The target is Mini-ribonuclease 3 from Bacillota.

Target sequence: MSELPSSLALAYLGDAVLEIYVRHRLVTAGPAPVRDLHRATAARVSAVAQAAVWDKLAPELTAEEAAVARRARNAHPAHAPRGARPEHHLSTALEAFLGYLYLRGEHERLATLLTGSGINFPKFFSQLRRRTNQPGIGR

Starting minibinder: SAREEAYRLALRASSRLVDAEERGDYEAARELNEAVLAYDEALERGEPEEAWRRLVERLREVLRRN

Backbone model:
Amino acid sequence: MSELPSSLALAYLGDAVLEIYVRHRLVTAGPAPVRDLHRATAARVSAVAQAAVWDKLAPELTAEEAAVARRARNAHPAHAPRGARPEHHLSTALEAFLGYLYLRGEHERLATLLTGSGINFPKFFSQLRRRTNQPGIGR
Amino acid sequence: SAREEAYRLALRASSRLVDAEERGDYEAARELNEAVLAYDEALERGEPEEAWRRLVERLREVLRRN
């Protein structure tokens, strides 16, 4: 049985998961210079932004998911910059939770939670899940 | 269109948010973030034109204040 990665390793992975969702949204929203896209991404992955996402997301978690997030929140000092703001603890919790879902292959849940409605993300990640969900039946 | 204008304003608000965080103005950053999040949610839901017009007004106001 695989061990659950450390909270910091989950957050490391979840950082990339959040980033790909954000970049996908921005690229599909309309034309913009890449410099503007980089700044728009930075705004959305900032500690302030992640804390706000967490506040909306936390009531939606299962007990198991909440435990993963709490473990990550409690692990903060080893990874965080000195004097980290309260929002930084929440961003670690969010990222670890996202990394956890990603490792479990919960792509539709990721899309639903991150969009709130699933309108713009589910098709992309649902297609990935469909390909991996069919054991050996391709003719 | 109002959606396209909201997009341009959301990019500007995003950039302003980054600047606010860098200078430690977390109240401004939170206000800007609320408007940016509202834009993201409207984009994901595919709101009607009237909702986009209200969002344009909201984004303009937050940019004027911050």

All structures and binding effects described here come from computation, not experiment.

## Step 1: L43→M and R45→F

In the binder's second helix, L43 rests against target A29 and R45 grazes target S117. Predicted binding is much weaker with this pair. The complex cannot be modelled reliably, so neither substitution can be singled out, and the starting design remains the reference.

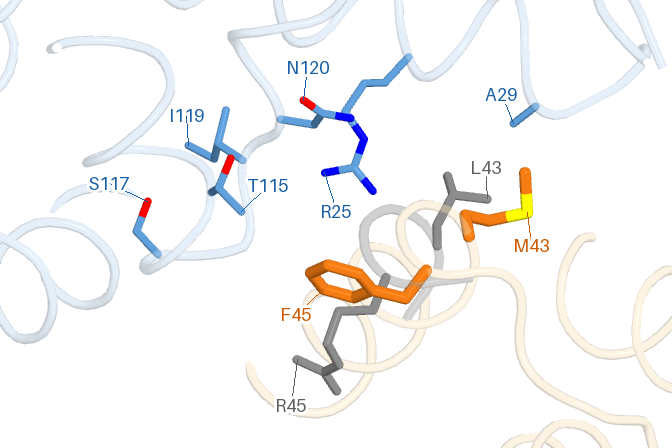
L43→M and R45→F near target R25, A29 and S117, with old side chains gray, new ones orange and target residues blue. Each close-up shows one of several predicted models, with close polar atoms joined by dashes; the text follows the consensus of the predictions, so the two can differ.

## Step 2: Y26→R and V36→I

Also on helix 2, Y26 lies against target R85, while V36 only brushes target R44. Predicted affinity increases, making this the new reference.

R26 forms a salt bridge with target E87, which binder R30 gives up, but also sits near the like-charged R85. I36 still hardly reaches R44. On helix 1, L17 gains contact with target V48 and E21 loses its hydrogen bond to target S46. Either substitution could explain the gain.

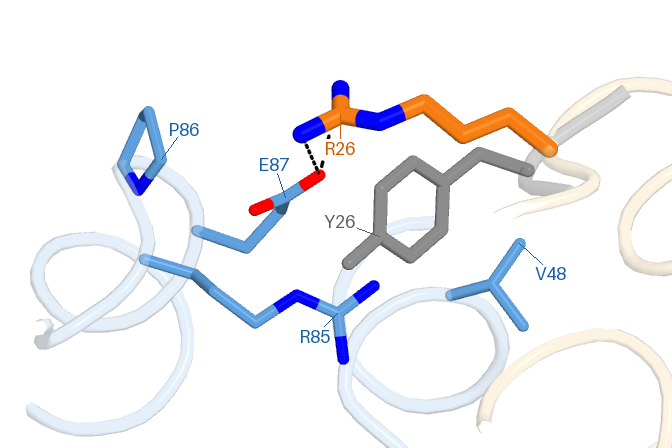
Y26→R beside target R85 and E87.

## Step 3: Y7→F and L17→R

On helix 1, Y7 covers target A29, G30 and P31, hydrogen-bonding to the backbone of the last two. L17 touches target A43 and V48. The modelled interaction gets much weaker, and both substitutions are dropped.

F7 stays against the loop but has no hydroxyl for hydrogen bonding. R17 loses A43 and brings charge to a nonpolar patch. Both are plausible costs.

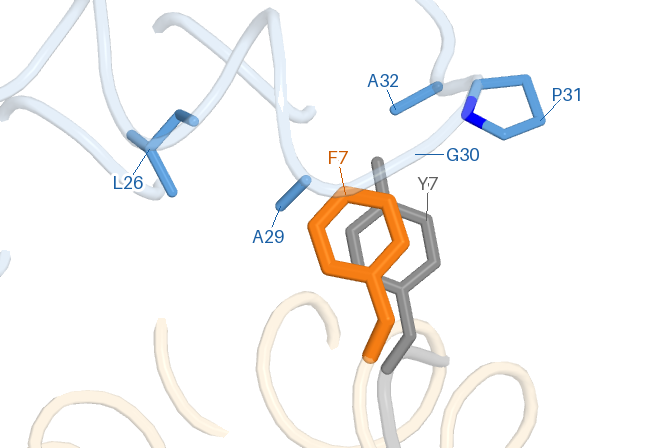
Y7→F beside target A29, G30, P31 and A32.

## Step 4: L17→V

This time L17, which spans target A43 and V48, changes alone. The substitution is predicted to impair binding, so leucine stays. V17 reaches only A43, and neighbouring V18 loses target A42. Valine is probably too short to fill the patch.

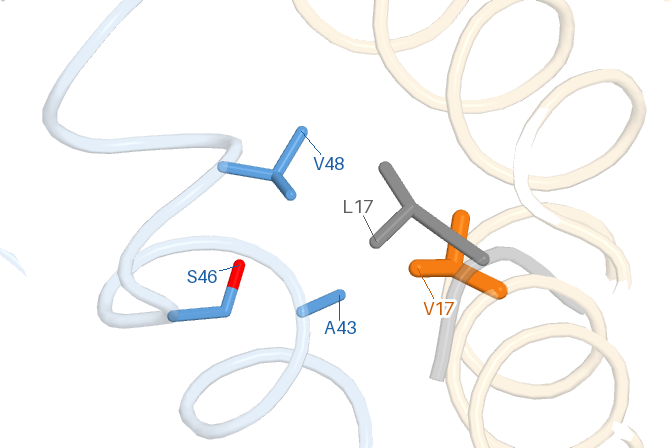
L17→V near target A43, S46 and V48.

## Step 5: D19→E and N33→D

D19 on helix 1 makes a salt bridge with target R39, and N33 on helix 2 touches target A49. Predicted affinity decreases sharply, and the reference stands.

No dependable binding arrangement emerges. The longer glutamate might misalign the salt bridge, or aspartate might be poorly tolerated beside a nonpolar surface.

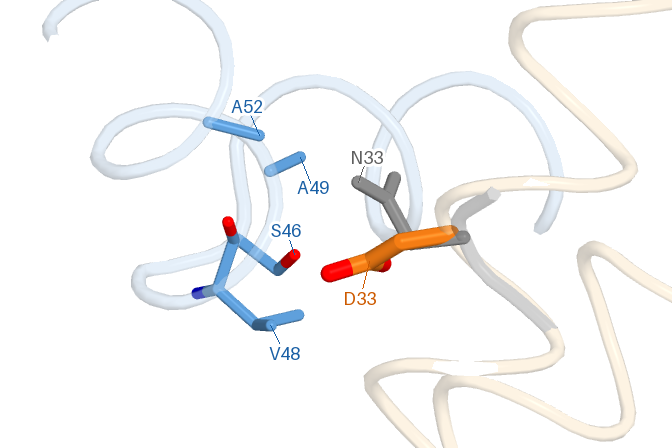
N33→D, laid onto the earlier design's pose, near target V48, A49 and A52.

## Step 6: N33→V

Here N33, the neighbour of target A49, is the only residue replaced. The substitution is predicted to be about neutral and is not kept.

V33 touches both target V48 and A49, as suits a small hydrophobic side chain. Other contacts appear, including binder I36 with target R44, while L17 loses V48. These shifts may offset each other.

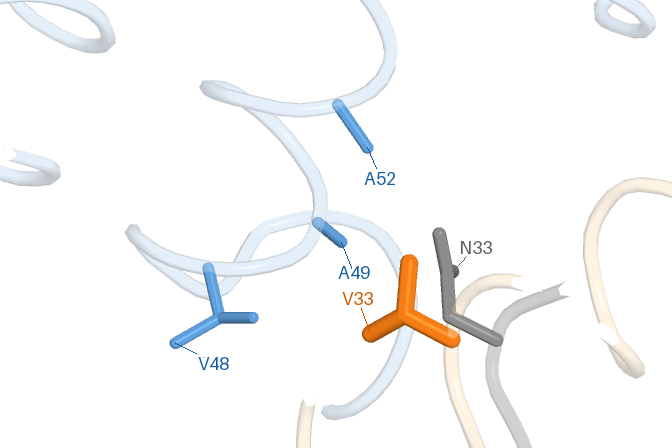
N33→V beside target V48, A49 and A52.

## Step 7: E21→Q

In the reference, E21 on helix 1 leans on target V48, hydrogen-bonds to its backbone and forms a salt bridge with target R85. Predicted binding is weaker with glutamine, so glutamate remains.

Q21 trades all three contacts for a hydrogen bond to target S46. The similar size of the two residues suggests that the negative charge matters.

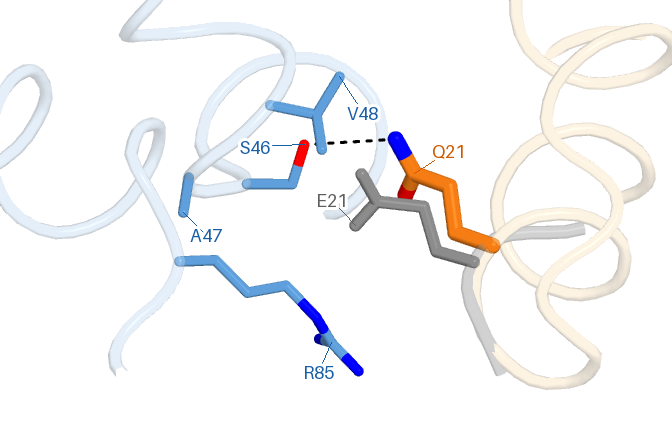
E21→Q near target S46, V48 and R85.

## Step 8: V18→E and N33→I

V18 on helix 1 nestles among target R39, A42 and A43, while N33 contacts target A49. The pair is predicted to be strongly deleterious and is discarded.

The binder's placement becomes uncertain. Burying a carboxylate against two alanines could be costly, although the bulkier I33 may also contribute.

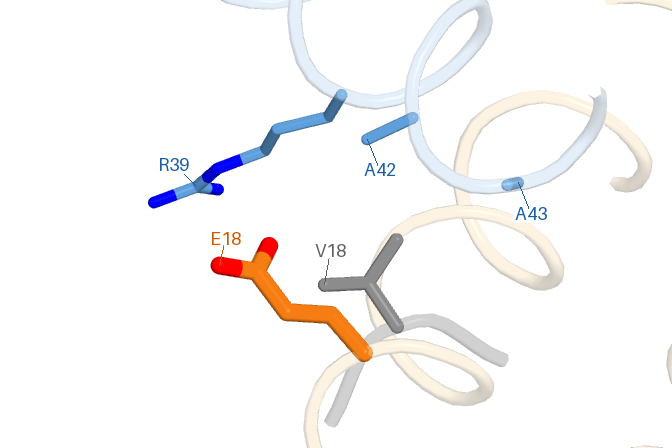
V18→E near target R39, A42 and A43.

## Step 9: D19→S

Serine replaces the aspartate that pairs with target R39. Predicted affinity falls steeply, and D19 is retained. With no trustworthy model of the complex, the reason is an inference: a short, uncharged side chain cannot replace that salt bridge.

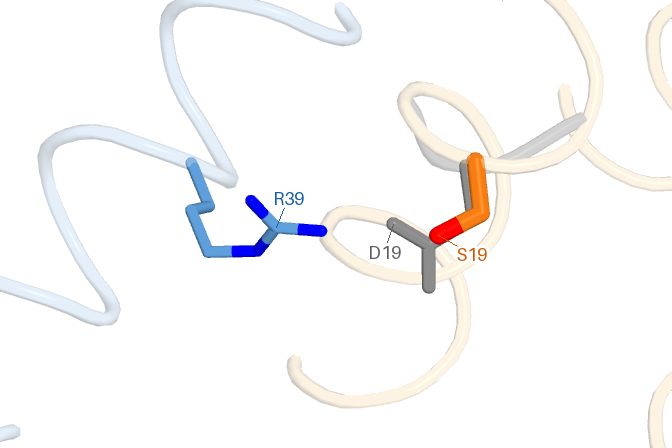
D19→S, laid onto the earlier design's pose, beside target R39.

## Step 10: D19→K and I36→L

D19 is the charge partner of target R39, and I36 makes only glancing contact with target R44. Together the substitutions are predicted to impair binding severely, leaving the reference unchanged.

The binder finds no well-defined position. Lysine would be expected to repel R39, but the effect of L36 cannot be separated out.

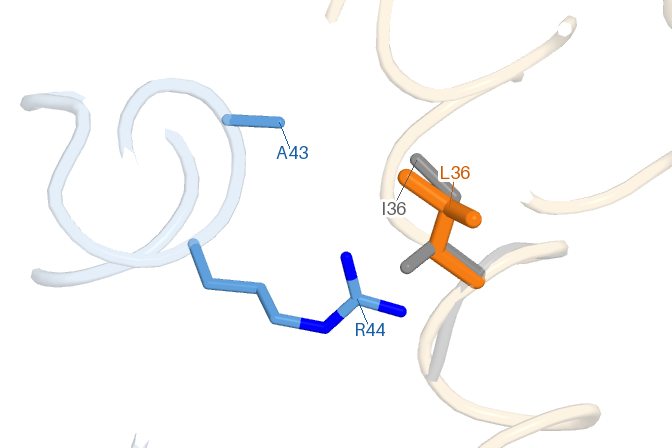
I36→L, laid onto the earlier design's pose, near target A43 and R44.

## Step 11: D19→N

Asparagine keeps the shape of D19, the salt-bridge partner of target R39, without its charge. The modelled interaction gets weaker, though less drastically than with serine, and aspartate stays.

N19 still hydrogen-bonds to R39, while binder S15 lies less snugly against that arginine. Aspartate's length and charge both appear to count.

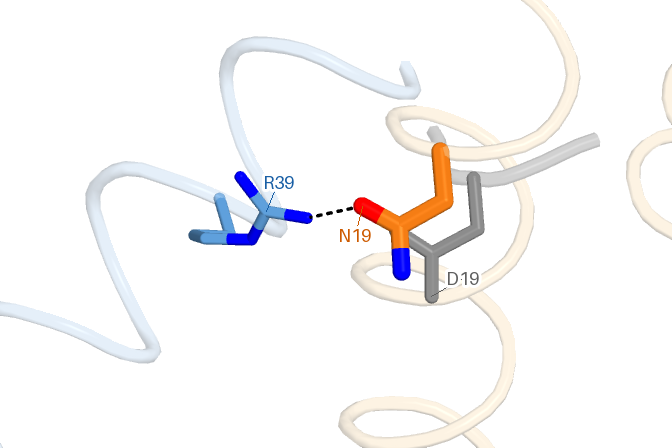
D19→N beside target R39.

## Step 12: S15→Y and R30→Q

S15 on helix 1 sits against target R39, hydrogen-bonding through both side chain and backbone. R30 on helix 2 just skims target V48. Predicted affinity decreases, and neither substitution is carried forward.

The binder docks differently, with Y15 against target A52 and K56 and hydrogen-bonded to D55. Q30 has no lasting contact. Tyrosine may be too large for the original site, though it is not tested alone.

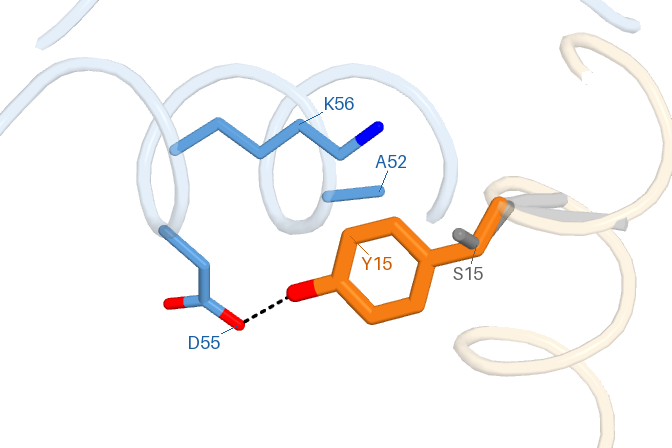
S15→Y, with the old binder laid onto the new pose, near target A52, D55 and K56.

## Step 13: S14→I and L43→R

S14 on helix 1 touches target A40 and hydrogen-bonds to target R44, while L43 meets target A29. Predicted binding is far weaker, so the reference holds.

The resulting complex is too uncertain to interpret. Isoleucine cannot make serine's side-chain hydrogen bond, and arginine puts charge at a nonpolar contact, so either might be responsible.

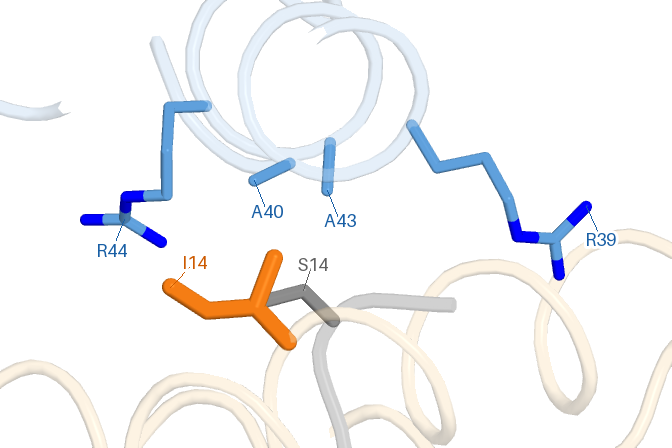
S14→I near target R39, A40, A43 and R44.

## Step 14: R26→N

R26 pairs with target E87 while lying close to target R85. Predicted affinity is essentially unchanged with asparagine, and arginine is kept.

N26 rests against R85 without the salt bridge. Losing an attraction and a repulsion together may roughly cancel, which suggests that the E87 pairing is dispensable.

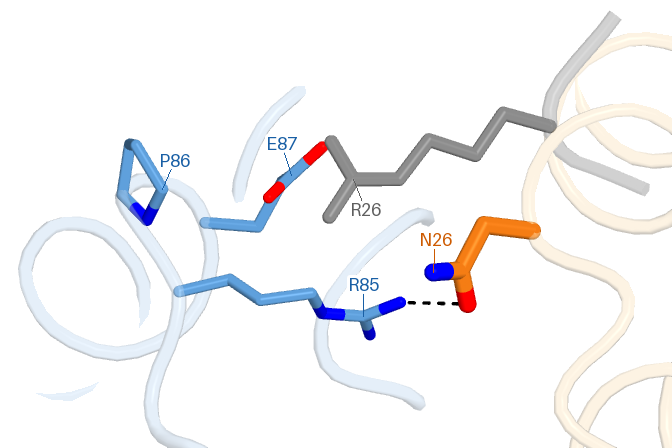
R26→N beside target R85, P86 and E87.

## Step 15: S15→I

S15, closely fitted and hydrogen-bonded to target R39, now changes alone. Isoleucine is predicted to be highly deleterious and is rejected.

No convincing bound structure results. A branched side chain without a hydroxyl probably crowds R39 while giving up a hydrogen bond, consistent with the tyrosine variant.

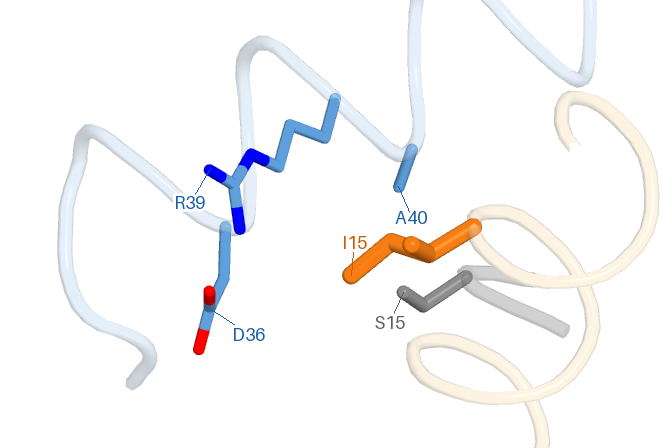
S15→I near target D36, R39 and A40.

## Step 16: E4→R and Y7→Q

Near the start of helix 1, E4 has no persistent target contact. Y7 lies over target A29 to P31 and hydrogen-bonds to the G30 and P31 backbone. This pair is predicted to improve binding and becomes the reference.

Q7 preserves both hydrogen bonds with a slimmer side chain, while R4 makes no stable contact here. Binder R3 gains a hydrogen bond to the target A29 backbone, and L11 now touches target D36. The helix may settle more closely, but neither substitution can take sole credit.

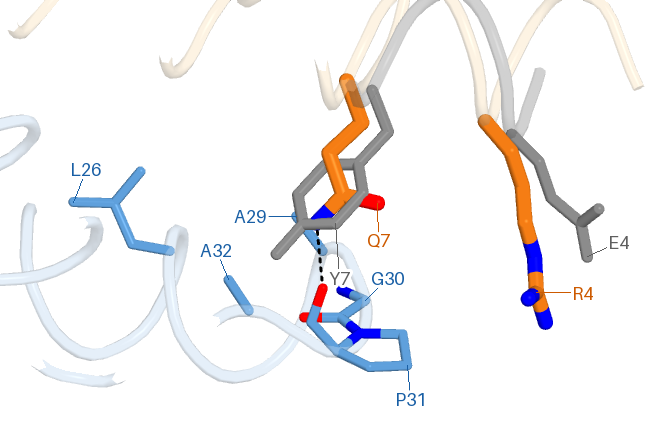
Y7→Q and E4→R near target A29, G30, P31 and A32.

## Step 17: N33→V

N33 still touches target A49, and valine is now tried alongside R4 and Q7. Predicted binding is stronger, and the substitution is kept.

V33 again contacts target V48 and A49. Binder E21 gains a hydrogen bond to target S46, I36 meets target R44, and L37 reaches target V53. Better nonpolar contact is a likely reason, though the contacts do not fully explain the difference from step 6.

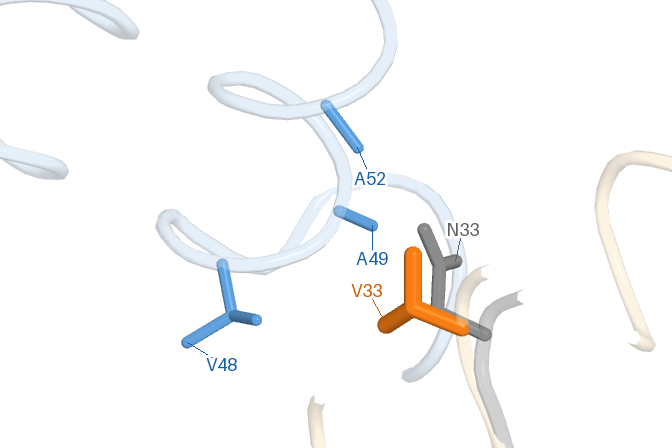
N33→V next to target V48, A49 and A52.

## What this target wants

The best design carries E4→R, Y7→Q, Y26→R, N33→V and V36→I. Its predicted binding is much stronger than the starting design's, and its interface is modelled with confidence.

Final sequence: SARREAQRLALRASSRLVDAEERGDREAARELVEAILAYDEALERGEPEEAWRRLVERLREVLRRN

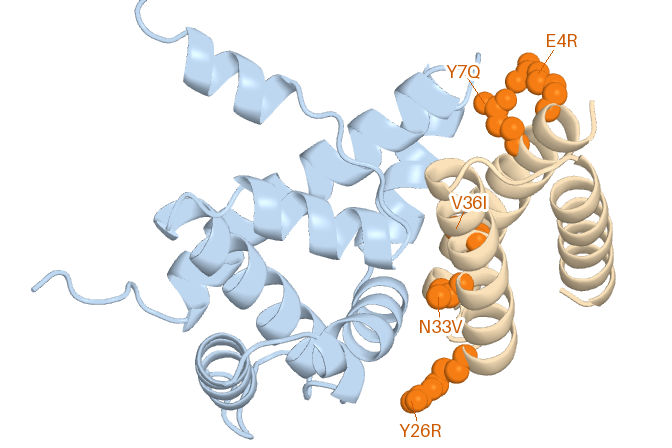
The final complex, with the target pale blue, the binder pale orange and side chains that differ from the start as orange spheres.

The predictions favor a close fit around target R39, with a small serine at binder position 15 and aspartate at 19. They also favor leucine at 17 against target A43, glutamate at 21 near target S46, V48 and R85, and, in the final background, valine at 33 against target V48 and A49.

Support is less direct for S14, V18 and L43, which change only in pairs, and for a side chain at 7 that can hydrogen-bond to the target's G30–P31 backbone. Binder D40 forms salt bridges with target R25 and R44, and E44 with R25, but neither is varied. Position 26 accepts arginine or asparagine.

The predictions argue against bulk at 15, a shorter side chain at 17, and loss of the negative charge at 19 or 21. More tentatively, they disfavor charged residues at the nonpolar contacts made by 17, 18, 33 and 43.